Q: The target is a lipocalin/cytosolic fatty-acid binding domain-containing protein from Parabacteroides: MNLKLTIFTYILLMNTSCIQRDIDKTTIKTIDIDKYMGKWFEIARIDHRFEHNLVGVTAQYTKLPNGKIQVINSGYWNDFSGDFKTAKGVAKITNASEPGKLKVSFFLWFYAEYNIMELDSKNYSYALIGSNTSEYLWILSRTPQLPEETIRLLLNKAEQRGYDISIVKRIKQKE

The starting minibinder is: SEERAIAVVKRFLARHGLDPEEFYDNALTASWQYDDDDDDDEFGAVNTFFYDLLVDLDDDDDDFDEEELEEQLEKLLKFIR

Folding the sequences together gives this model.
């Protein structure tokens, strides 16, 4: 193999791959989906354009008779005096052998991965959620506040998975 | 099937000369609604149609009315253009 071509190929690949990271997206192996249902507060996120101006973000998950999951995301625009907005979508488990891996759509079957990477298996009180790429990460909680020690534990797990935790934002919640 | 529904959307976008990425961004933005009972107006009815289709349509064996889907897509365009 030509050494000059090999070096050029590495330089080109490094330049084209600087946007995203390789991450460990592996999911929890068991879940009681009924216990996972209900309301979750978004405590932290890697910010992205669809939530960029939202605070007080919550998700409500409800099982449907056909086994799919209704997803209702809610949030306030800019601050708590802003408009209260909702988005309604559908989630489903893609493979029964991977019960922590779902896909979610809010429009026309354009699905994104919903990866339950960490979950409080005892009380279902917190979760670490990923999607398709390193650009998406959420910390969810059953309560609007989560102890700082728990947040740091979840951020450390995200860092071990390859996420850039320096860009994770904490999300304001109502008391 | 969902594959057939996606194919209908792709043909619709091509027929209208629409950029798929921009269309999806506008539609996703529009999926965030104000917290009120807008289901009674034309846009609310369009959103209900697409939500119901997501709930009801399976990967493998469910069918849908392609002409109806195209009509709802035309209505959606009125609200996101």
């Amino acid at each position: 193999m030509n050494l000059k071509l090999t070096i050029f190929t590495y330089i080109l690949l490094m330049n084209t791959s600087c946007i995203q990271r390789d991450i460990d997206k592996t999911t929890i192996k068991t879940i009681d989906i009924d216990k996972y249902m209900g309301k979750w507060f978004e405590i932290a996120r890697i910010d992205h354009r669809f939530e960029h101006n939202l605070v007080g973000v919550t998700a409500q998950y409800t099982k449907l008779p056909n086994g799919k999951i209704q997803v209702i995301n809610s949030g306030y625009w800019n601050d708590f005096s802003g408009d209260f907005k909702t988005a309604k979508g559908v989630a489903k488990i893609t493979n029964a052998s991977e019960p922590g891996k779902l896909k979610v759509s809010f429009f026309l079957w354009f699905y994104a991965e919903y990866n339950i990477m960490e979950l409080d298996s005892k009380n279902y009180s917190y979760a670490l959620i990923g999607s398709n790429t390193s650009e998406y990460l959420w910390i969810l909680s059953r309560t609007p506040q989560l102890p700082e020690e728990t947040i740091r534990l979840l951020l450390n797990k995200a860092e071990q998975r390859g996420y850039d935790i320096s860009i994770v934002k904490r999300i304001k919640q109502k008391e | 099937s969902e594959e057939r529904a996606i194919a209908v959307v792709k043909r619709f976008l091509a027929r209208h000369g629409l950029d798929p990425e921009e269309f999806y961004d506008n539609a996703l933005t529009a999926s965030w609604q104000y917290d009120d009972d807008d289901d009674d107006d034309e846009f609310g009815a369009v959103n209900t149609f697409f939500y119901d289709l997501l709930v009801d349509l399976d990967d493998d064996d469910d069918d849908f009315d392609e002409e109806e889907l195209e009509e709802q897509l035309e209505k959606l365009l009125k609200f996101i253009r």

A: All structures and outcomes here are computed predictions, untested by experiment.

Q: The first candidate swaps K10F and Q33V into the binder. K10 has no steady contact, while Q33 shares a backbone hydrogen bond with target T86. Do these swaps hurt binding?

A: No, they are predicted to be essentially neutral, so the start remains the template. F10 only grazes target T6, and V33 brushes target K85 without the backbone bond.

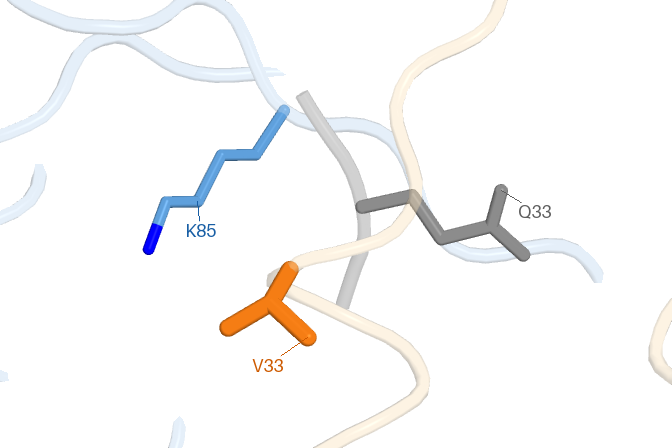
Q33V near target K85, with the old side chain gray, the new orange and target residues blue. In every panel, a dashed line is a polar contact in that particular model; a bond that most other predictions lack is treated as absent in the text.

Q: Next come K10F, Y24A and Y34N. Y24 rests against target F110, and Y34 touches target K85 and hydrogen-bonds to D83. How does recognition change?

A: Predicted recognition improves, making this the template. F10 and A24 both meet target F110, and N34 hydrogen-bonds to target K85. Small alanine may make room for the new ring, though no swap is isolated.

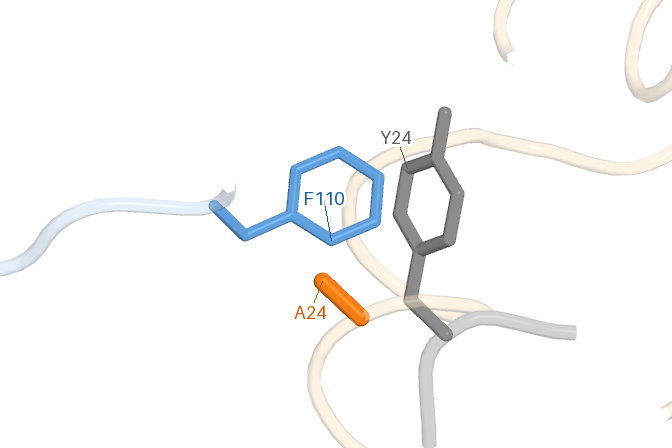
Y24A beside target F110.

Q: Binder P20 grazes target F110, D25 forms a salt bridge with target R49, and Q33 has its backbone bond. Do P20L, D25M and Q33V raise, lower or preserve binding?

A: They are predicted to preserve it, and the template stays. In a shifted pose, L20 meets target F110, M25 meets target I11, R49 and F50, and V33 keeps the bond. Added nonpolar contact may offset the salt bridges lost at binder positions 2 and 25.

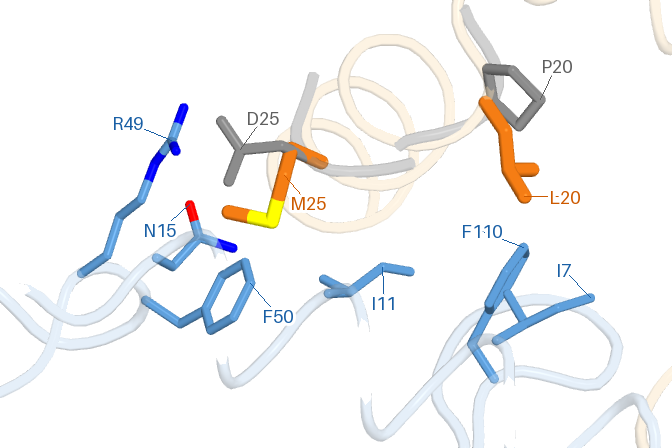
D25M and P20L with target I11, R49, F50 and F110.

Q: Assume D35Y and F50V are introduced. D35 pairs with the backbone of target F84, and binder F50 lies against target L108. Is binding predicted to drop?

A: No, it is predicted to stay level, and neither is kept. Those contacts survive, and Y35 adds target T86, suggesting tolerant positions.

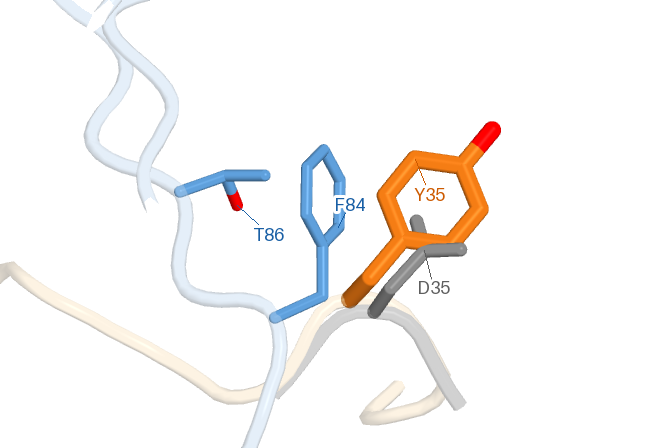
D35Y with target F84 and T86.

Q: Binder S31 skims target T86, A87 and F106, and D35 has that backbone pairing. Before I order S31M with D35P, do they hurt binding?

A: No, the predicted effect is about neutral, leaving the template unchanged. The pose shifts and M31 reaches target F107. P35 touches target F84 and T86 but, lacking an amide hydrogen, loses the pairing. Gains and losses may cancel.

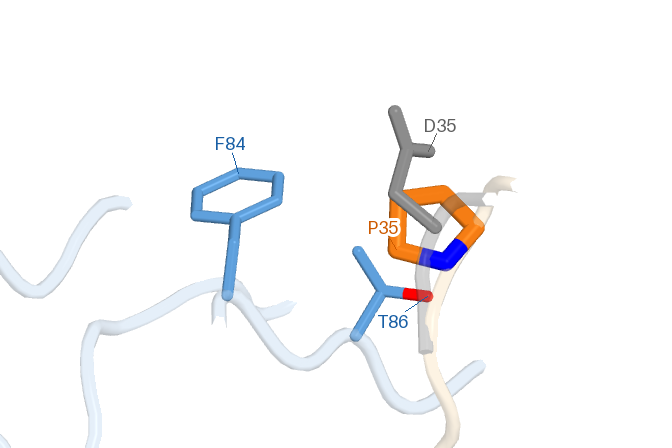
D35P with target F84 and T86.

Q: Binder E2 forms a salt bridge with target K92, touches W109 and hydrogen-bonds to Y111. D25 pairs with target R49, and L73 contacts target L108. How do E2Y, D25F and L73I alter recognition?

A: Predicted recognition worsens. Y2 hydrogen-bonds to target W109's backbone, F25 leans on target R49 and F50, and I73 disengages. The new rings may not repay the lost salt bridges and leucine contact.

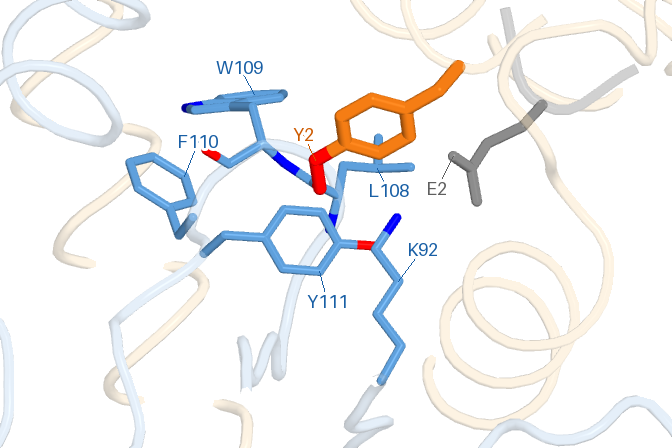
E2Y near target K92, W109 and Y111.

Q: Binder L28 sits against target F50 and F106, and L53 against target W109. Which way do L28Y and L53V move binding?

A: They lower predicted binding. Y28 keeps both partners, but V53 merely brushes target L108, and the pose shifts, costing E2 contacts. A bulkier ring or shorter valine could disturb the fit.

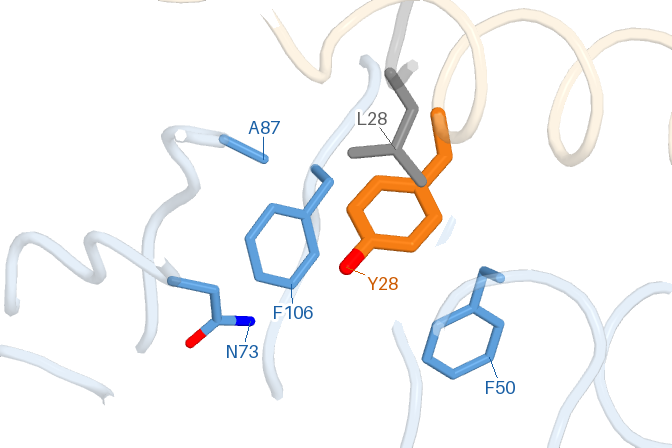
L28Y with target F50 and F106.

Q: Suppose the candidate carries F23I, D25E and D35E. F23 touches target L108 and F110, while the aspartates engage target R49 and F84. Should binding fall?

A: No, it is expected to hold, and the template stands. I23 makes lighter contact, E25 touches target R49 without a salt bridge, and E35 keeps the backbone bond. That salt bridge appears dispensable.

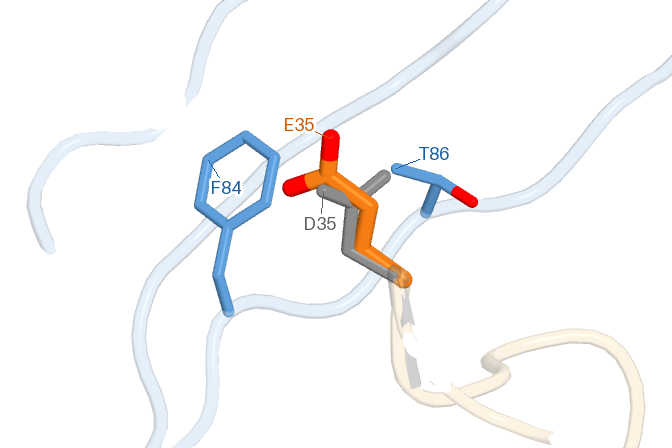
D35E with target F84 and T86.

Q: Binder E2 engages target K92, W109 and Y111, P20 grazes target F110, and L76 contacts target F107 and L108. Would E2Q, P20I and L76Y hurt?

A: Yes, predicted binding suffers. Q2 just brushes target W109, I20 has no steady partner, and Y76 retains only target F107. Thinner contact across these sites is the likely cause.

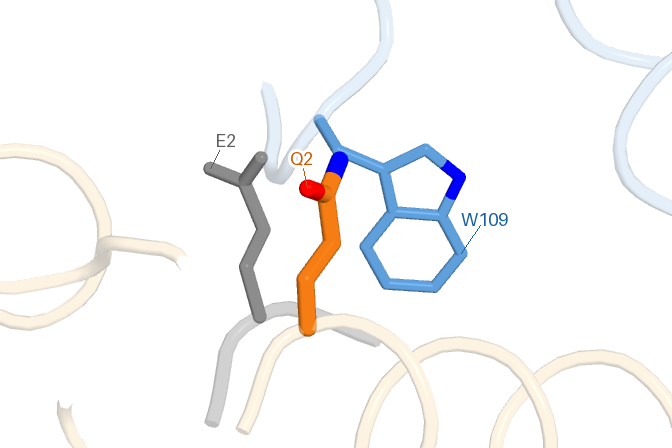
E2Q beside target W109.

Q: How do E2S and L54P affect recognition? E2 has those same partners. Binder L54 nestles among target V90, S105, F106 and W109, with a backbone bond to K68.

A: Predicted recognition worsens sharply, and no reliable pose emerges. Proline may disrupt the third helix, but its effect cannot be separated from E2S.

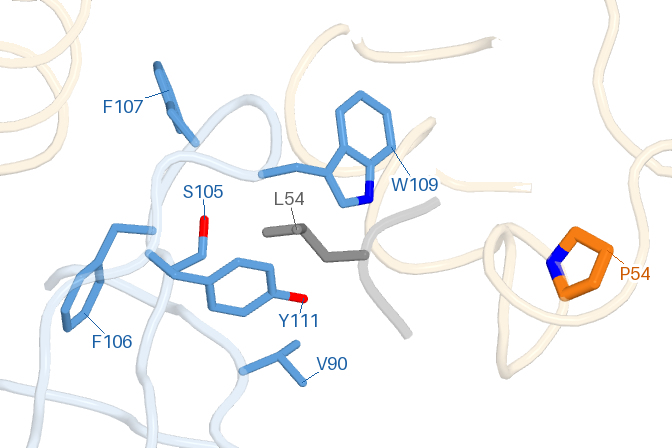
L54P laid onto the earlier pose, near target V90, S105, F106 and W109.

Q: What do P20L, E21M and D25M do to binding? P20 skims target F110, E21 lacks a steady partner, and D25 pairs with target R49.

A: They raise predicted binding, giving a new template with a shifted pose. L20 meets target F110, M21 reaches target I11, M14 and N15, and M25 touches target N15, R49 and F50. P20L and D25M were neutral alongside Q33V, so M21's nonpolar reach plausibly matters. Binder E2 loses its salt bridge.

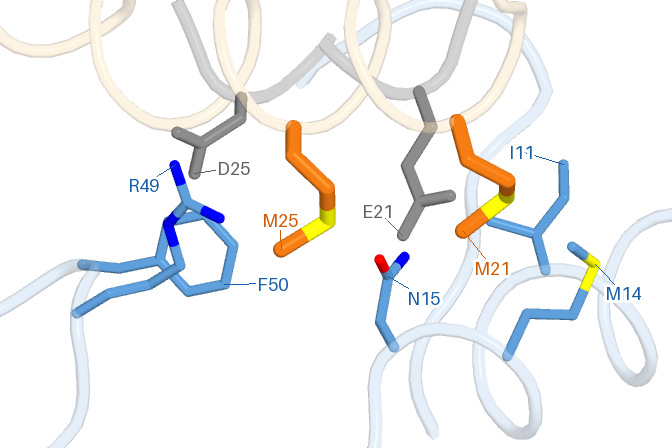
D25M and E21M with target I11, M14, N15, R49 and F50.

Q: Now assume E2K, A24L and Q33F. E2 touches target K4 and W109, A24 meets target F110, and Q33 bonds to target T86's backbone. Is a drop expected?

A: Yes, binding is predicted to drop. K2 keeps target W109, L24 adds target F107, and F33 trades the backbone bond for contact with target K85. Binder L20 also leaves target F110, so crowding or the lost bond may contribute.

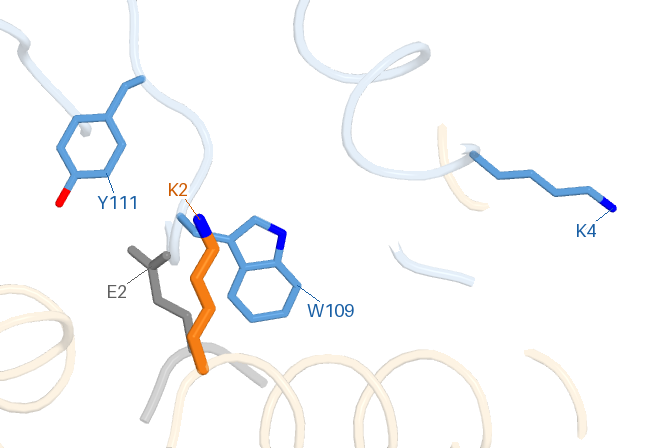
E2K near target K4, W109 and Y111.

Q: Binder D35 bonds to target F84 and touches T86, while L53 and L73 graze target L108 and F107, respectively. Do D35L, L53A and L73Y harm binding?

A: Yes, predicted binding suffers greatly. L35 keeps its neighbours without the backbone bond, and A53 and Y73 make no steady contact. The contacts don't explain so large a fall, since the D35P candidate tolerates losing that bond.

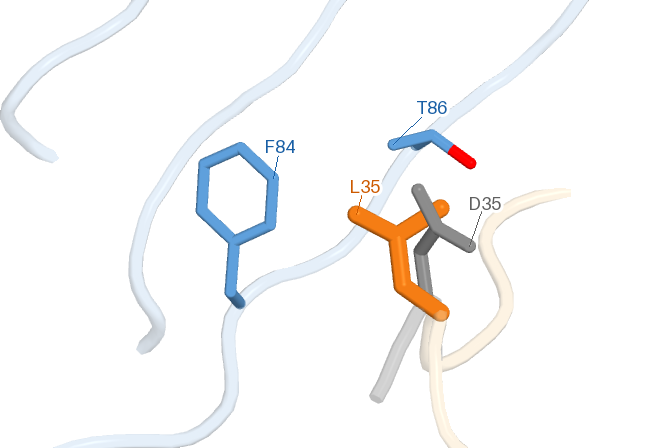
D35L with target F84 and T86.

Q: Binder E3 brushes target K4, F23 rests on target F107, and L57 on target L108 and W109. How does recognition respond to E3F, F23L and L57E?

A: It is predicted to become far worse. F3 disengages, and L23 only grazes target F107. E57 gains salt bridges to target K4, K68 and K92 and a hydrogen bond to Y111, but these apparently cannot replace the nonpolar contacts.

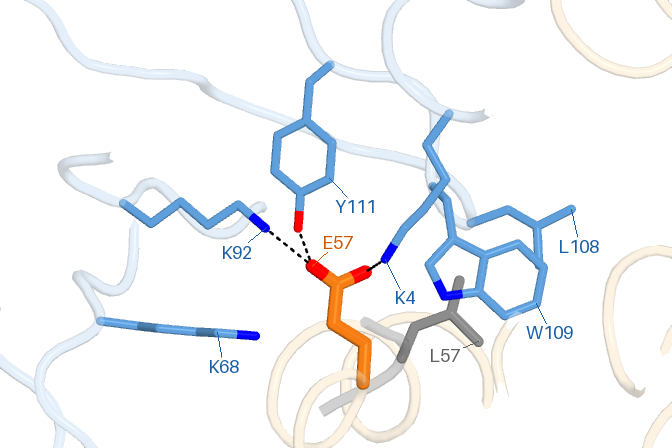
L57E among target K4, K68, K92, L108, W109 and Y111.

Q: Binder A27 touches target F107, and L57 touches target L108 and W109. W32 hydrogen-bonds to target F50's backbone and lies among target L54, N73, S74 and K85 to A87. Do A27K, W32H and L57Y raise, lower or preserve binding?

A: They lower predicted binding severely, leaving no trustworthy pose. Shrinking the tryptophan or placing charge against target F107 could be responsible.

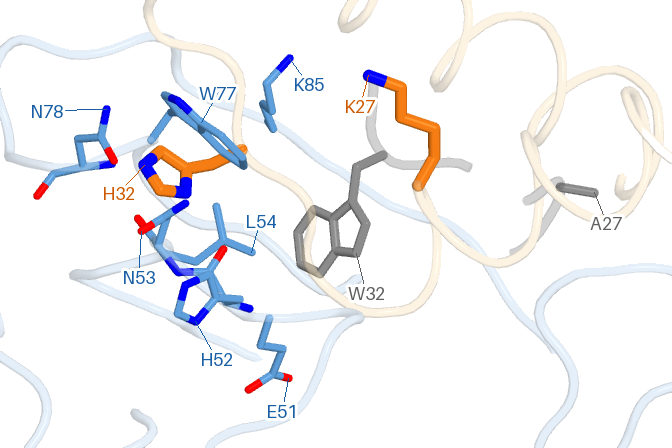
W32H and A27K laid onto the earlier pose, near target E51, L54, W77 and K85.

Q: Take S31M with Q33V. S31 skims target T86, A87 and F106, and Q33 pairs with target T86's backbone. Is binding predicted to drop?

A: No, it is predicted to rise, and both are kept. M31 settles against target F107, while V33, a strand-favouring residue, retains the backbone bond. Each appeared in neutral candidates earlier, so the benefit probably depends on the accompanying swaps.

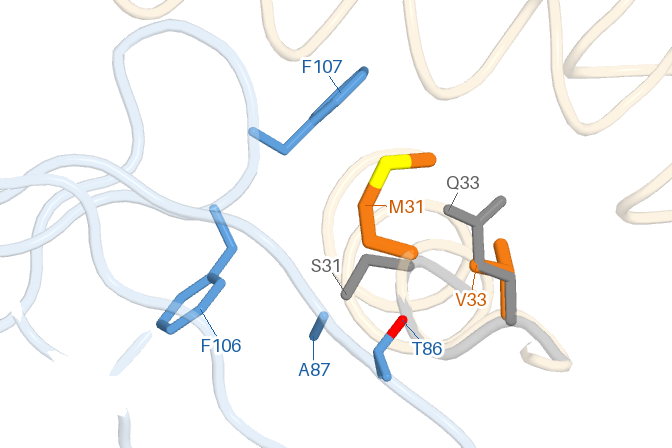
S31M and Q33V with target T86, A87, F106 and F107.

Q: Which design is best overall?

A: That last candidate, predicted to be far better than the start. It carries K10F, P20L, E21M, Y24A, D25M, S31M, Q33V and Y34N: SEERAIAVVFRFLARHGLDLMEFAMNALTAMWVNDDDDDDDEFGAVNTFFYDLLVDLDDDDDDFDEEELEEQLEKLLKFIR

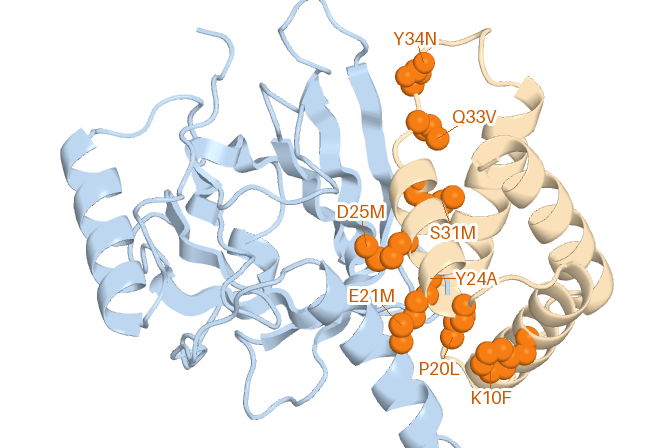
The final complex, with the target pale blue, the binder pale orange and changed side chains as orange spheres.

Q: What does this target want from a binder?

A: The predictions favour nonpolar cover over the target's F106 to F110 loop, from binder F23, L28, M31, L54, L57 and L76, with small alanines at 24 and 27. Binder L20 and M21 extend that cover to target F8, M21 also reaches target L12, and M25 lies against target R49 and F50.

They also favour keeping binder W32, followed by backbone pairing from positions 33 and 35 to target T86 and F84. Position 35 accepts varied side chains. Binder Y51 and D58 add polar links to target Q70, and to K68 and K92, respectively, though neither is varied.

Because swaps come in groups, the warnings are tentative. The predictions disfavour charge at binder 27 or 57, proline at 54, smaller residues at 32 or 53, and replacing E2 or L73.